# Side-chain replacements in a minibinder against a SUKH-4 family immunity protein

A lone tyrosine stood out among the leucines of the site examined here, on a SUKH-4 family immunity protein from Streptomycetaceae. The site was largely helical, and the sequence used may represent a single domain.

Target sequence: MIAVQREGQESGSLWAVHPRTGSGRFVNSSLSAYLRSLLLVAEARPAMVGLDPLAAGTAVAGLQEALVAVDPAVFRSESAWWSVLVEQLWHGLL

The binder was a 63-residue miniprotein with three helices.

Starting design: SPLSIALEAVEKMSDREQARFLAEVLRELARSFRSSPGSGEAEEAVAEFISAGYDIIDAVENS

Predicted structure:
Amino acid sequence: MIAVQREGQESGSLWAVHPRTGSGRFVNSSLSAYLRSLLLVAEARPAMVGLDPLAAGTAVAGLQEALVAVDPAVFRSESAWWSVLVEQLWHGLL
Amino acid sequence: SPLSIALEAVEKMSDREQARFLAEVLRELARSFRSSPGSGEAEEAVAEFISAGYDIIDAVENS
């Protein structure tokens, strides 16, 4: 299970903390970046349903570019929250 | 169209306004999945979006 918590300084950055291990994964630089990222997913998701693998891959790549435009730190590591989640979305489209 | 307007509006919202808008976005995302169910992995990803979103709302409202 993932719990999202605000950590570190009063910077407003968001971290997902694993309830069993206590390890944190970066989510977004701010609440507004997270909210904008969700809006992008919500808008993109309906158009992704039923696509063949090539078209689905293109749509996911477009979503990734949009997420970076909102928050340049969003994919700072392969273990970052959005990195894992976009991979799950990609696998779910196949 | 409306997406760029929404993205600009978020930048002007307080944390509490963003939490209320996030709740609306989560409900819309859930409705989208009920209308067009994906594979099991896509459904798991959406459940994680929704769970994380409610944790953030709680954190903002309890801070």
């Amino acid at each position: 299970m993932i719990a999202v918590q605000r950590e570190g300084q009063e910077s407003g950055s968001l971290w997902a903390v694993h309830p069993r291990t206590g390890s944190g994964r970066f989510v977004n630089s701010s609440l507004s970046a997270y909210l904008r990222s969700l809006l992008l997913v919500a808008e993109a998701r309906p158009a992704m349903v039923g696509l063949d693998p090539l078209a689905a891959g293109t749509a996911v790549a477009g979503l990734q570019e949009a997420l970076v435009a909102v928050d340049p730190a969003v994919f700072r590591s392969e273990s970052a929250w959005w990195s894992v989640l976009v991979e799950q979305l990609w696998h779910g489209l196949l | 169209s409306p997406l760029s307007i929404a993205l600009e509006a978020v930048e002007k919202m307080s944390d509490r306004e963003q939490a209320r808008f996030l709740a609306e976005v989560l409900r819309e995302l859930a409705r989208s999945f009920r209308s067009s169910p994906g594979s099991g992995e896509a459904e798991e990803a959406v459940a994680e979006f929704i769970s994380a979103g409610y944790d953030i709302i709680d954190a903002v409202e309890n801070s």

All structures and binding effects were computed, so experiments might tell a different story. Each step was compared with the parent, the best design up to that point. Residues belong to the binder unless identified as the target's.

## Step 1: E48D/F49Y

Predicted affinity fell with E48D/F49Y in helix 3. E48 had rested against target L85, while F49 had lain among target L38, V41, W81, W82, L85 and L89. The variant could not be placed reliably. Burying a hydroxyl in this nonpolar pocket was a plausible cost, although the two replacements could not be separated here.

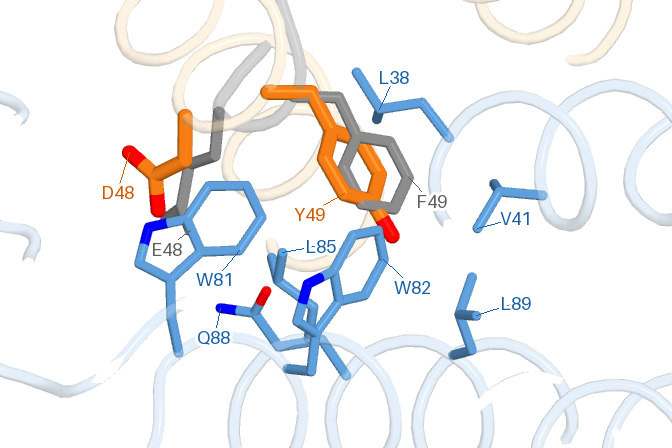
E48D/F49Y is shown near target L38, W81, W82 and L85, with old side chains gray, new ones orange and target residues blue. Each close-up shows one of several predicted models, with close polar atoms joined by dashes; some don't hold up in repeat predictions, and the text doesn't count them.

## Step 2: L7T

L7T in helix 1 left predicted binding essentially unchanged, and the parent was kept. Leucine had touched target R36 and L39, whereas threonine reached only the arginine, and L3 also lost contact with target L39. These particular contacts therefore seemed dispensable.

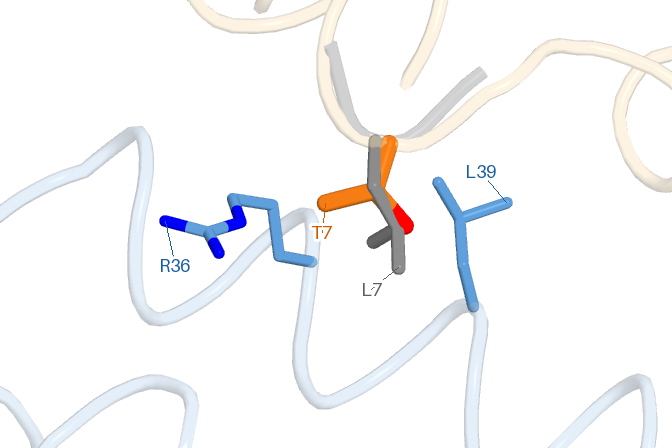
L7T is shown beside target R36 and L39.

## Step 3: I56E

In helix 3, I56E was predicted to weaken binding. Isoleucine had nestled against target V4, L14, L31 and Y34, and no dependable arrangement emerged with glutamate. This hydrophobic patch probably offered little compensation for stripping water from a carboxylate.

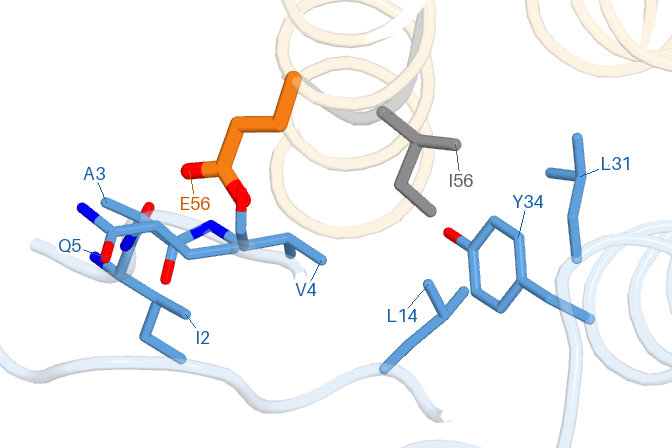
I56E is overlaid on the earlier design's pose, near target V4, L14, L31 and Y34.

## Step 4: A42G

A42G in helix 3 came out ahead in the prediction and entered the parent. Alanine had pressed against target G92, while glycine only grazed target Q88 and G92. Elsewhere, E11 gained packing against target R36. Glycine usually destabilizes a helix, but removing the methyl group may have eased a tight approach.

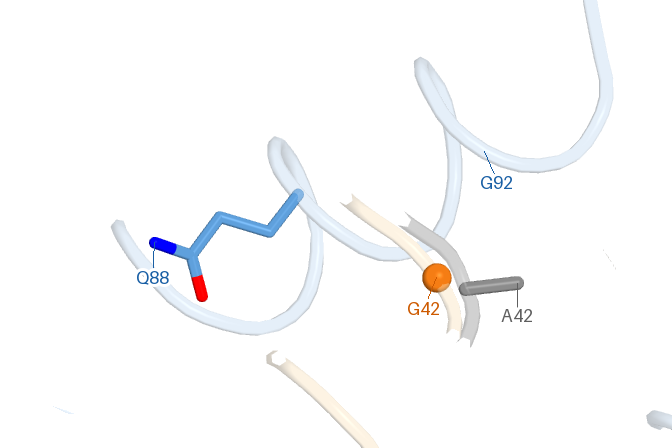
A42G is shown opposite target Q88 and G92.

## Step 5: L3I

Predicted binding was reduced by L3I in helix 1. Both isomers touched target E43, but packing disappeared between E11 and target R36, L26 and target L38, and F49 and target V41. Branching nearer the backbone may have shifted how the binder sat.

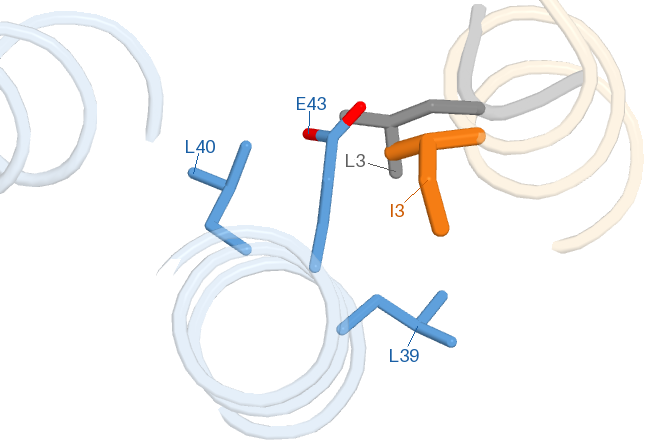
L3I is shown with target L39, L40 and E43.

## Step 6: F49Y

On its own, F49Y was predicted to be severely damaging. Phenylalanine had fitted against target L38, V41, W81, W82 and L85, with its backbone hydrogen-bonded to target Y34. Tyrosine again gave no trustworthy complex, supporting the inference that the pocket lacked either room or a partner for the hydroxyl.

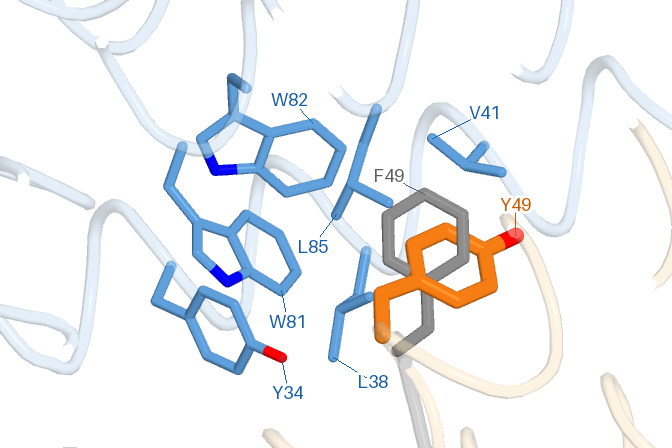
F49Y is shown among target Y34, L38, V41, W81, W82 and L85.

## Step 7: E41Q/E48I

With E41Q/E48I in helix 3, predicted affinity fell sharply. E41 had touched and hydrogen-bonded to target H91, and E48 had lain against target W81 and L85. The variant's position was uncertain. Losing the negative charges may have mattered, but neither replacement could be blamed individually.

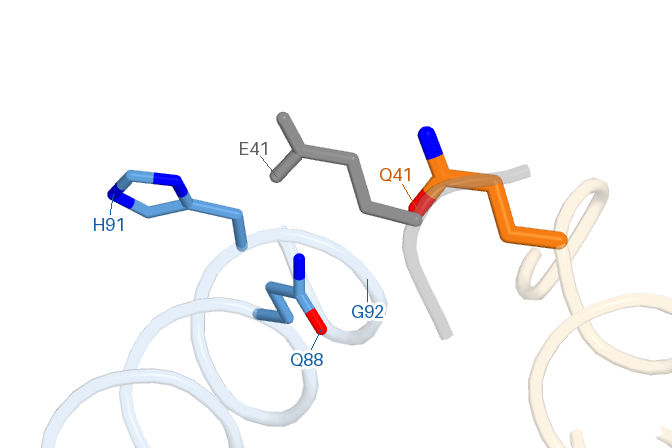
E41Q is overlaid on the earlier design's pose, near target Q88, H91 and G92.

## Step 8: L29I

L29I in helix 2 came out behind in the prediction. Isoleucine kept the contact with target A42 and added target L38, while A45 and D55 gained target L85 and M1, respectively. However, L26 lost target L38, and the F49 backbone lost its hydrogen bond to target Y34. The exchange was apparently unfavorable in this parent.

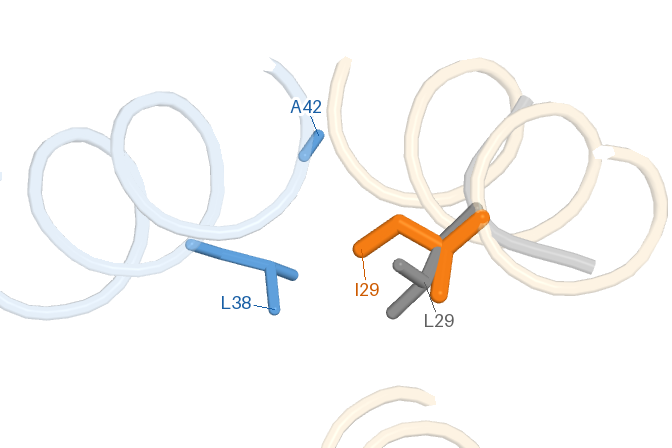
L29I is shown beside target L38 and A42.

## Step 9: S36P/A45V

S36P/A45V, in the loop and helix 3, was predicted to weaken binding. S36 had touched target V49 and made a backbone hydrogen bond to target R45, which proline merely brushed. Position 45 exchanged target Q88 and L89 for target L85. E48 gained a hydrogen bond to target W81, but E41 lost its bond to target H91. Either a stiffer loop or the bulkier valine could have been responsible.

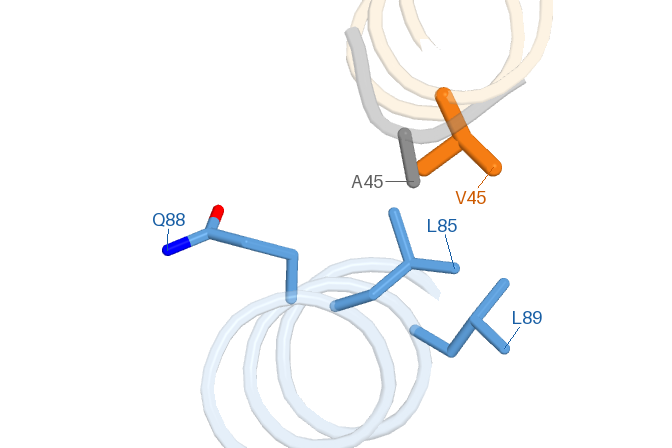
A45V is shown with target L85, Q88 and L89.

## Step 10: D55L

Predicted binding was greatly reduced by D55L in helix 3. Aspartate had contacted target I2 and hydrogen-bonded to its backbone. A leucine side chain cannot form that bond, which may explain why no convincing complex emerged.

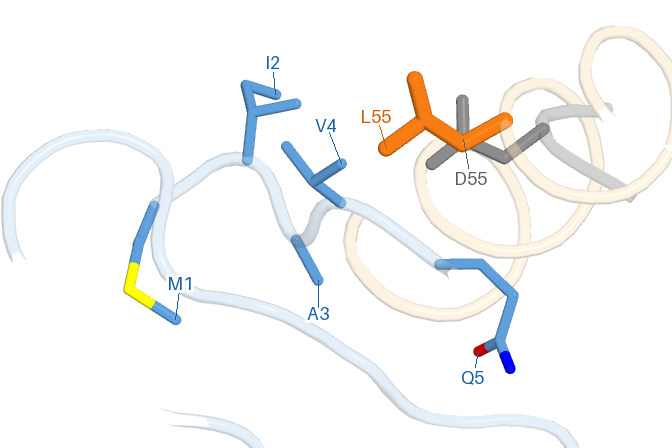
D55L is shown alongside target M1 through Q5.

## Step 11: F21E

The helix 2 replacement F21E was predicted to be damaging. The ring had covered target L35 and L39, while glutamate reached only the former. L29 gained target V41, but E11 packing on target R36 and the S36 backbone bond to target R45 were lost. A charge was probably a poor match for this leucine surface.

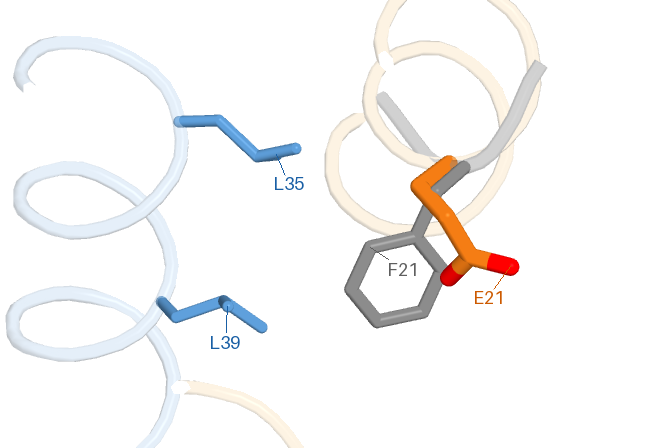
F21E is shown against target L35 and L39.

## Step 12: P37W

P37W in the loop came out far behind in the prediction. Proline had scarcely reached target R45, whereas tryptophan spread across target R45, M48, L89 and L93. Other contacts rearranged, with D15, S36 and E48 losing target L31, V49 and L85, respectively. The contacts did not explain so large a penalty, though proline may have helped shape the loop.

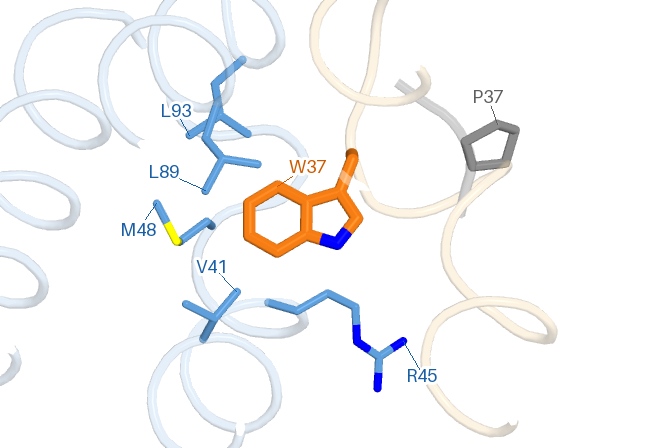
P37W is shown near target R45, M48, L89 and L93, with the old binder laid onto the new pose.

## Step 13: G42F

Predicted affinity fell steeply with G42F in helix 3. Glycine had skimmed target Q88 and G92, and the phenylalanine variant could not be positioned with confidence. Together with A42G, this suggested that there was little room for any side chain here.

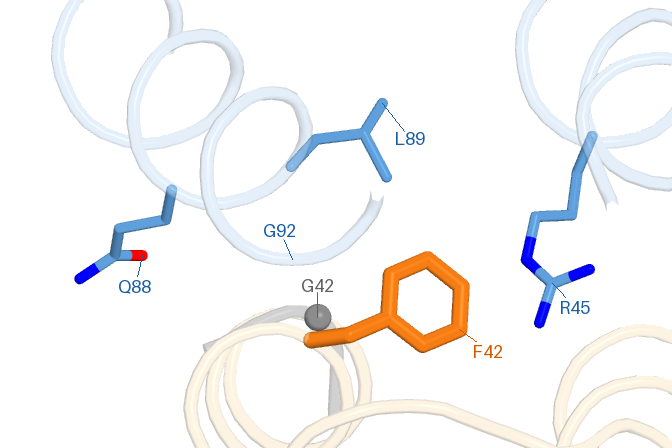
G42F is shown with target R45, Q88, L89 and G92.

## Step 14: I56V

I56V in helix 3 was predicted to strengthen binding greatly and was carried forward. Valine retained isoleucine's contacts with target I2, L14 and Y34. The backbone hydrogen bond to target Y34 moved from F49 to G53, E48 bonded to target W81, and V60 reached target L31. Unlike glutamate, valine kept the position nonpolar, and its smaller size perhaps let the helix settle better.

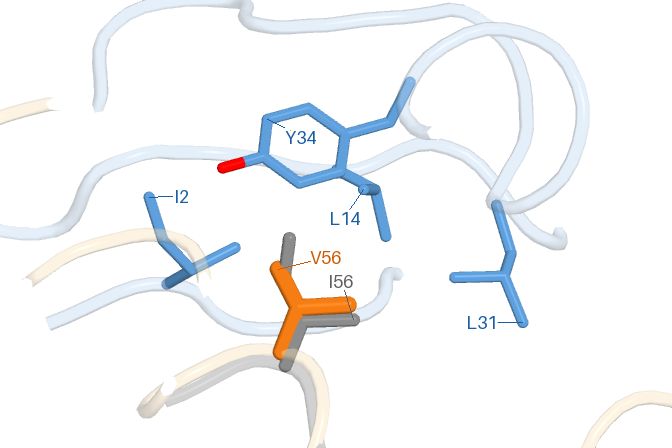
I56V is shown among target I2, L14, L31 and Y34.

## Step 15: L22M/L29I

Predicted affinity rose with L22M/L29I in helix 2, and both replacements joined the parent. Methionine kept target Y34 and L35 and added target L38. Isoleucine kept target A42 and added target L38 and V41. A6 also gained target L39, and S32 gained target R45 and P46, although loop hydrogen bonds to target R45 and G92 were lost.

L29I alone had come out behind in an earlier parent. Flexible methionine may have accommodated or outweighed it, but L22M was never isolated, and I56V had meanwhile changed the background.

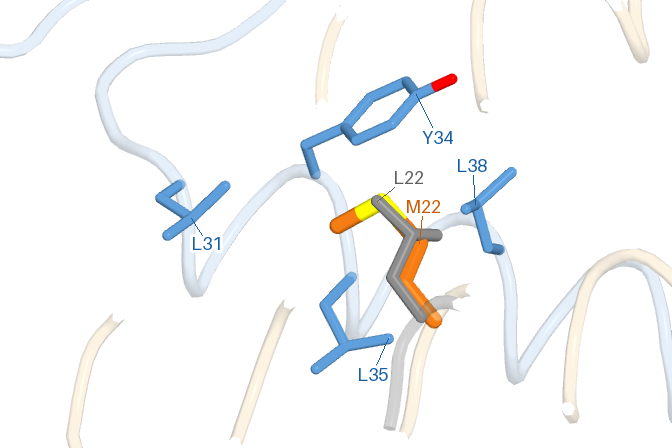
L22M is shown with target L31, Y34, L35 and L38.

## Step 16: A6Q

A6Q in helix 1 was predicted to be tolerated, without a gain, and was not retained. Both side chains touched target L39, so the longer, polar one appeared to add nothing useful.

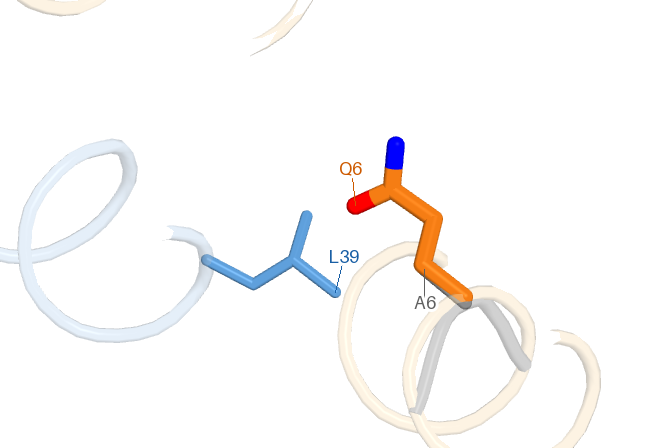
A6Q is shown beside target L39.

## Step 17: F33L

In helix 2, F33L was predicted to weaken binding drastically. Phenylalanine had lain against target R45 and L94, while leucine hardly reached the arginine. S32 packing and an S36 hydrogen bond to target R45 also vanished, as did the A45 contact with target L93. The broad aromatic face may have held the arginine in place for neighboring residues.

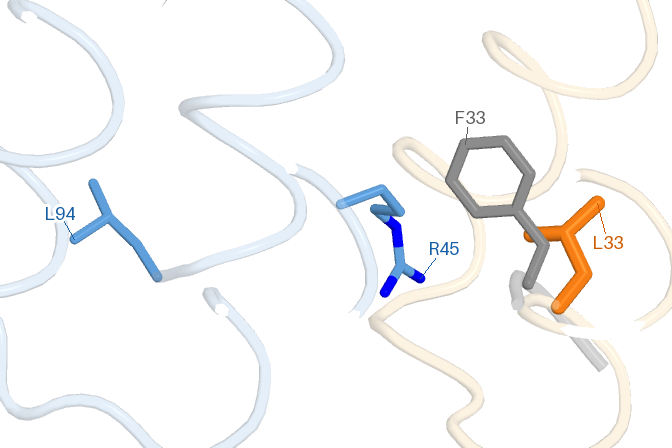
F33L is shown with target R45 and L94.

## Step 18: E61L

Predicted binding was about the same with E61L in helix 3, so the parent stood. Neither residue made a lasting contact with the target, and the loss of A45 packing against target L93 carried no evident cost.

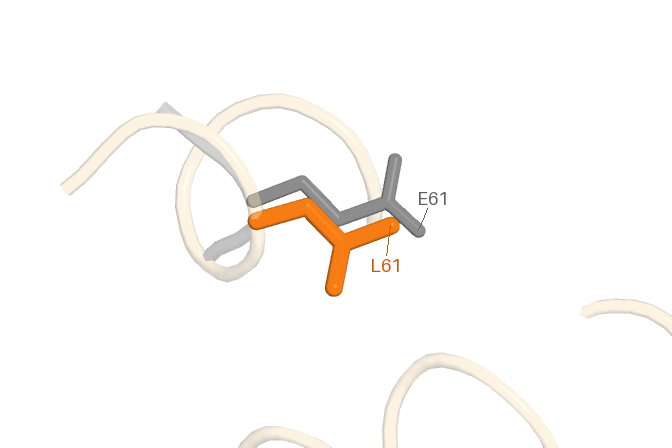
E61L is shown with no target residue close enough to be drawn.

## The combined design: L22M/L29I/A42G/I56V

The best design overall carried L22M/L29I/A42G/I56V. Its predicted binding was greatly improved over the start, and its interface was modelled with confidence.

Final design: SPLSIALEAVEKMSDREQARFMAEVLREIARSFRSSPGSGEGEEAVAEFISAGYDVIDAVENS

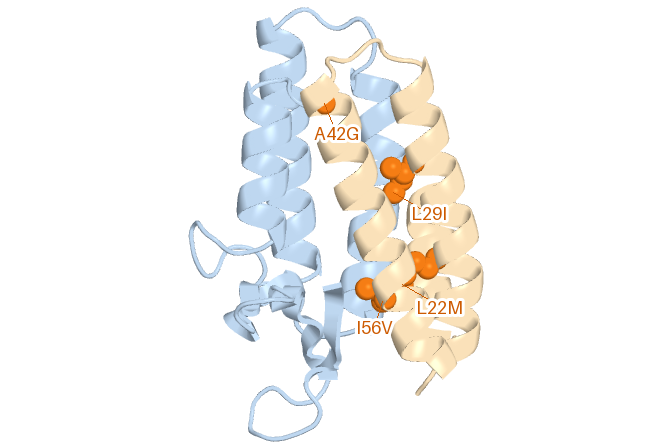
The whole final complex is shown with the target pale blue, the binder pale orange and side chains that differ from the start as orange spheres.

The predictions favored a nonpolar face along the target helix bearing L35, L38, L39 and A42, supplied by F21 and V25 together with the M22 and I29 pair. They favored phenylalanine at position 49, in the pocket by target V41, W82 and L85, and at position 33, against target R45 and L94. Smaller residues were preferred at two places: glycine at 42, and valine at 56 against target I2, L14 and Y34.

Around this core, the predictions supported keeping L3, the hydrogen-bonding capacity of D55, the loop residues S36 and P37, and the glutamates at 41 and 48, although S36 and the glutamates were changed only in paired replacements. Positions 6, 7 and 61 tolerated the replacements tried. The changes to avoid were charge at 21 or 56, a hydroxyl at 49, loss of the ring at 33, and bulky aromatics at 37 or 42, even where extra bulk brought additional contacts.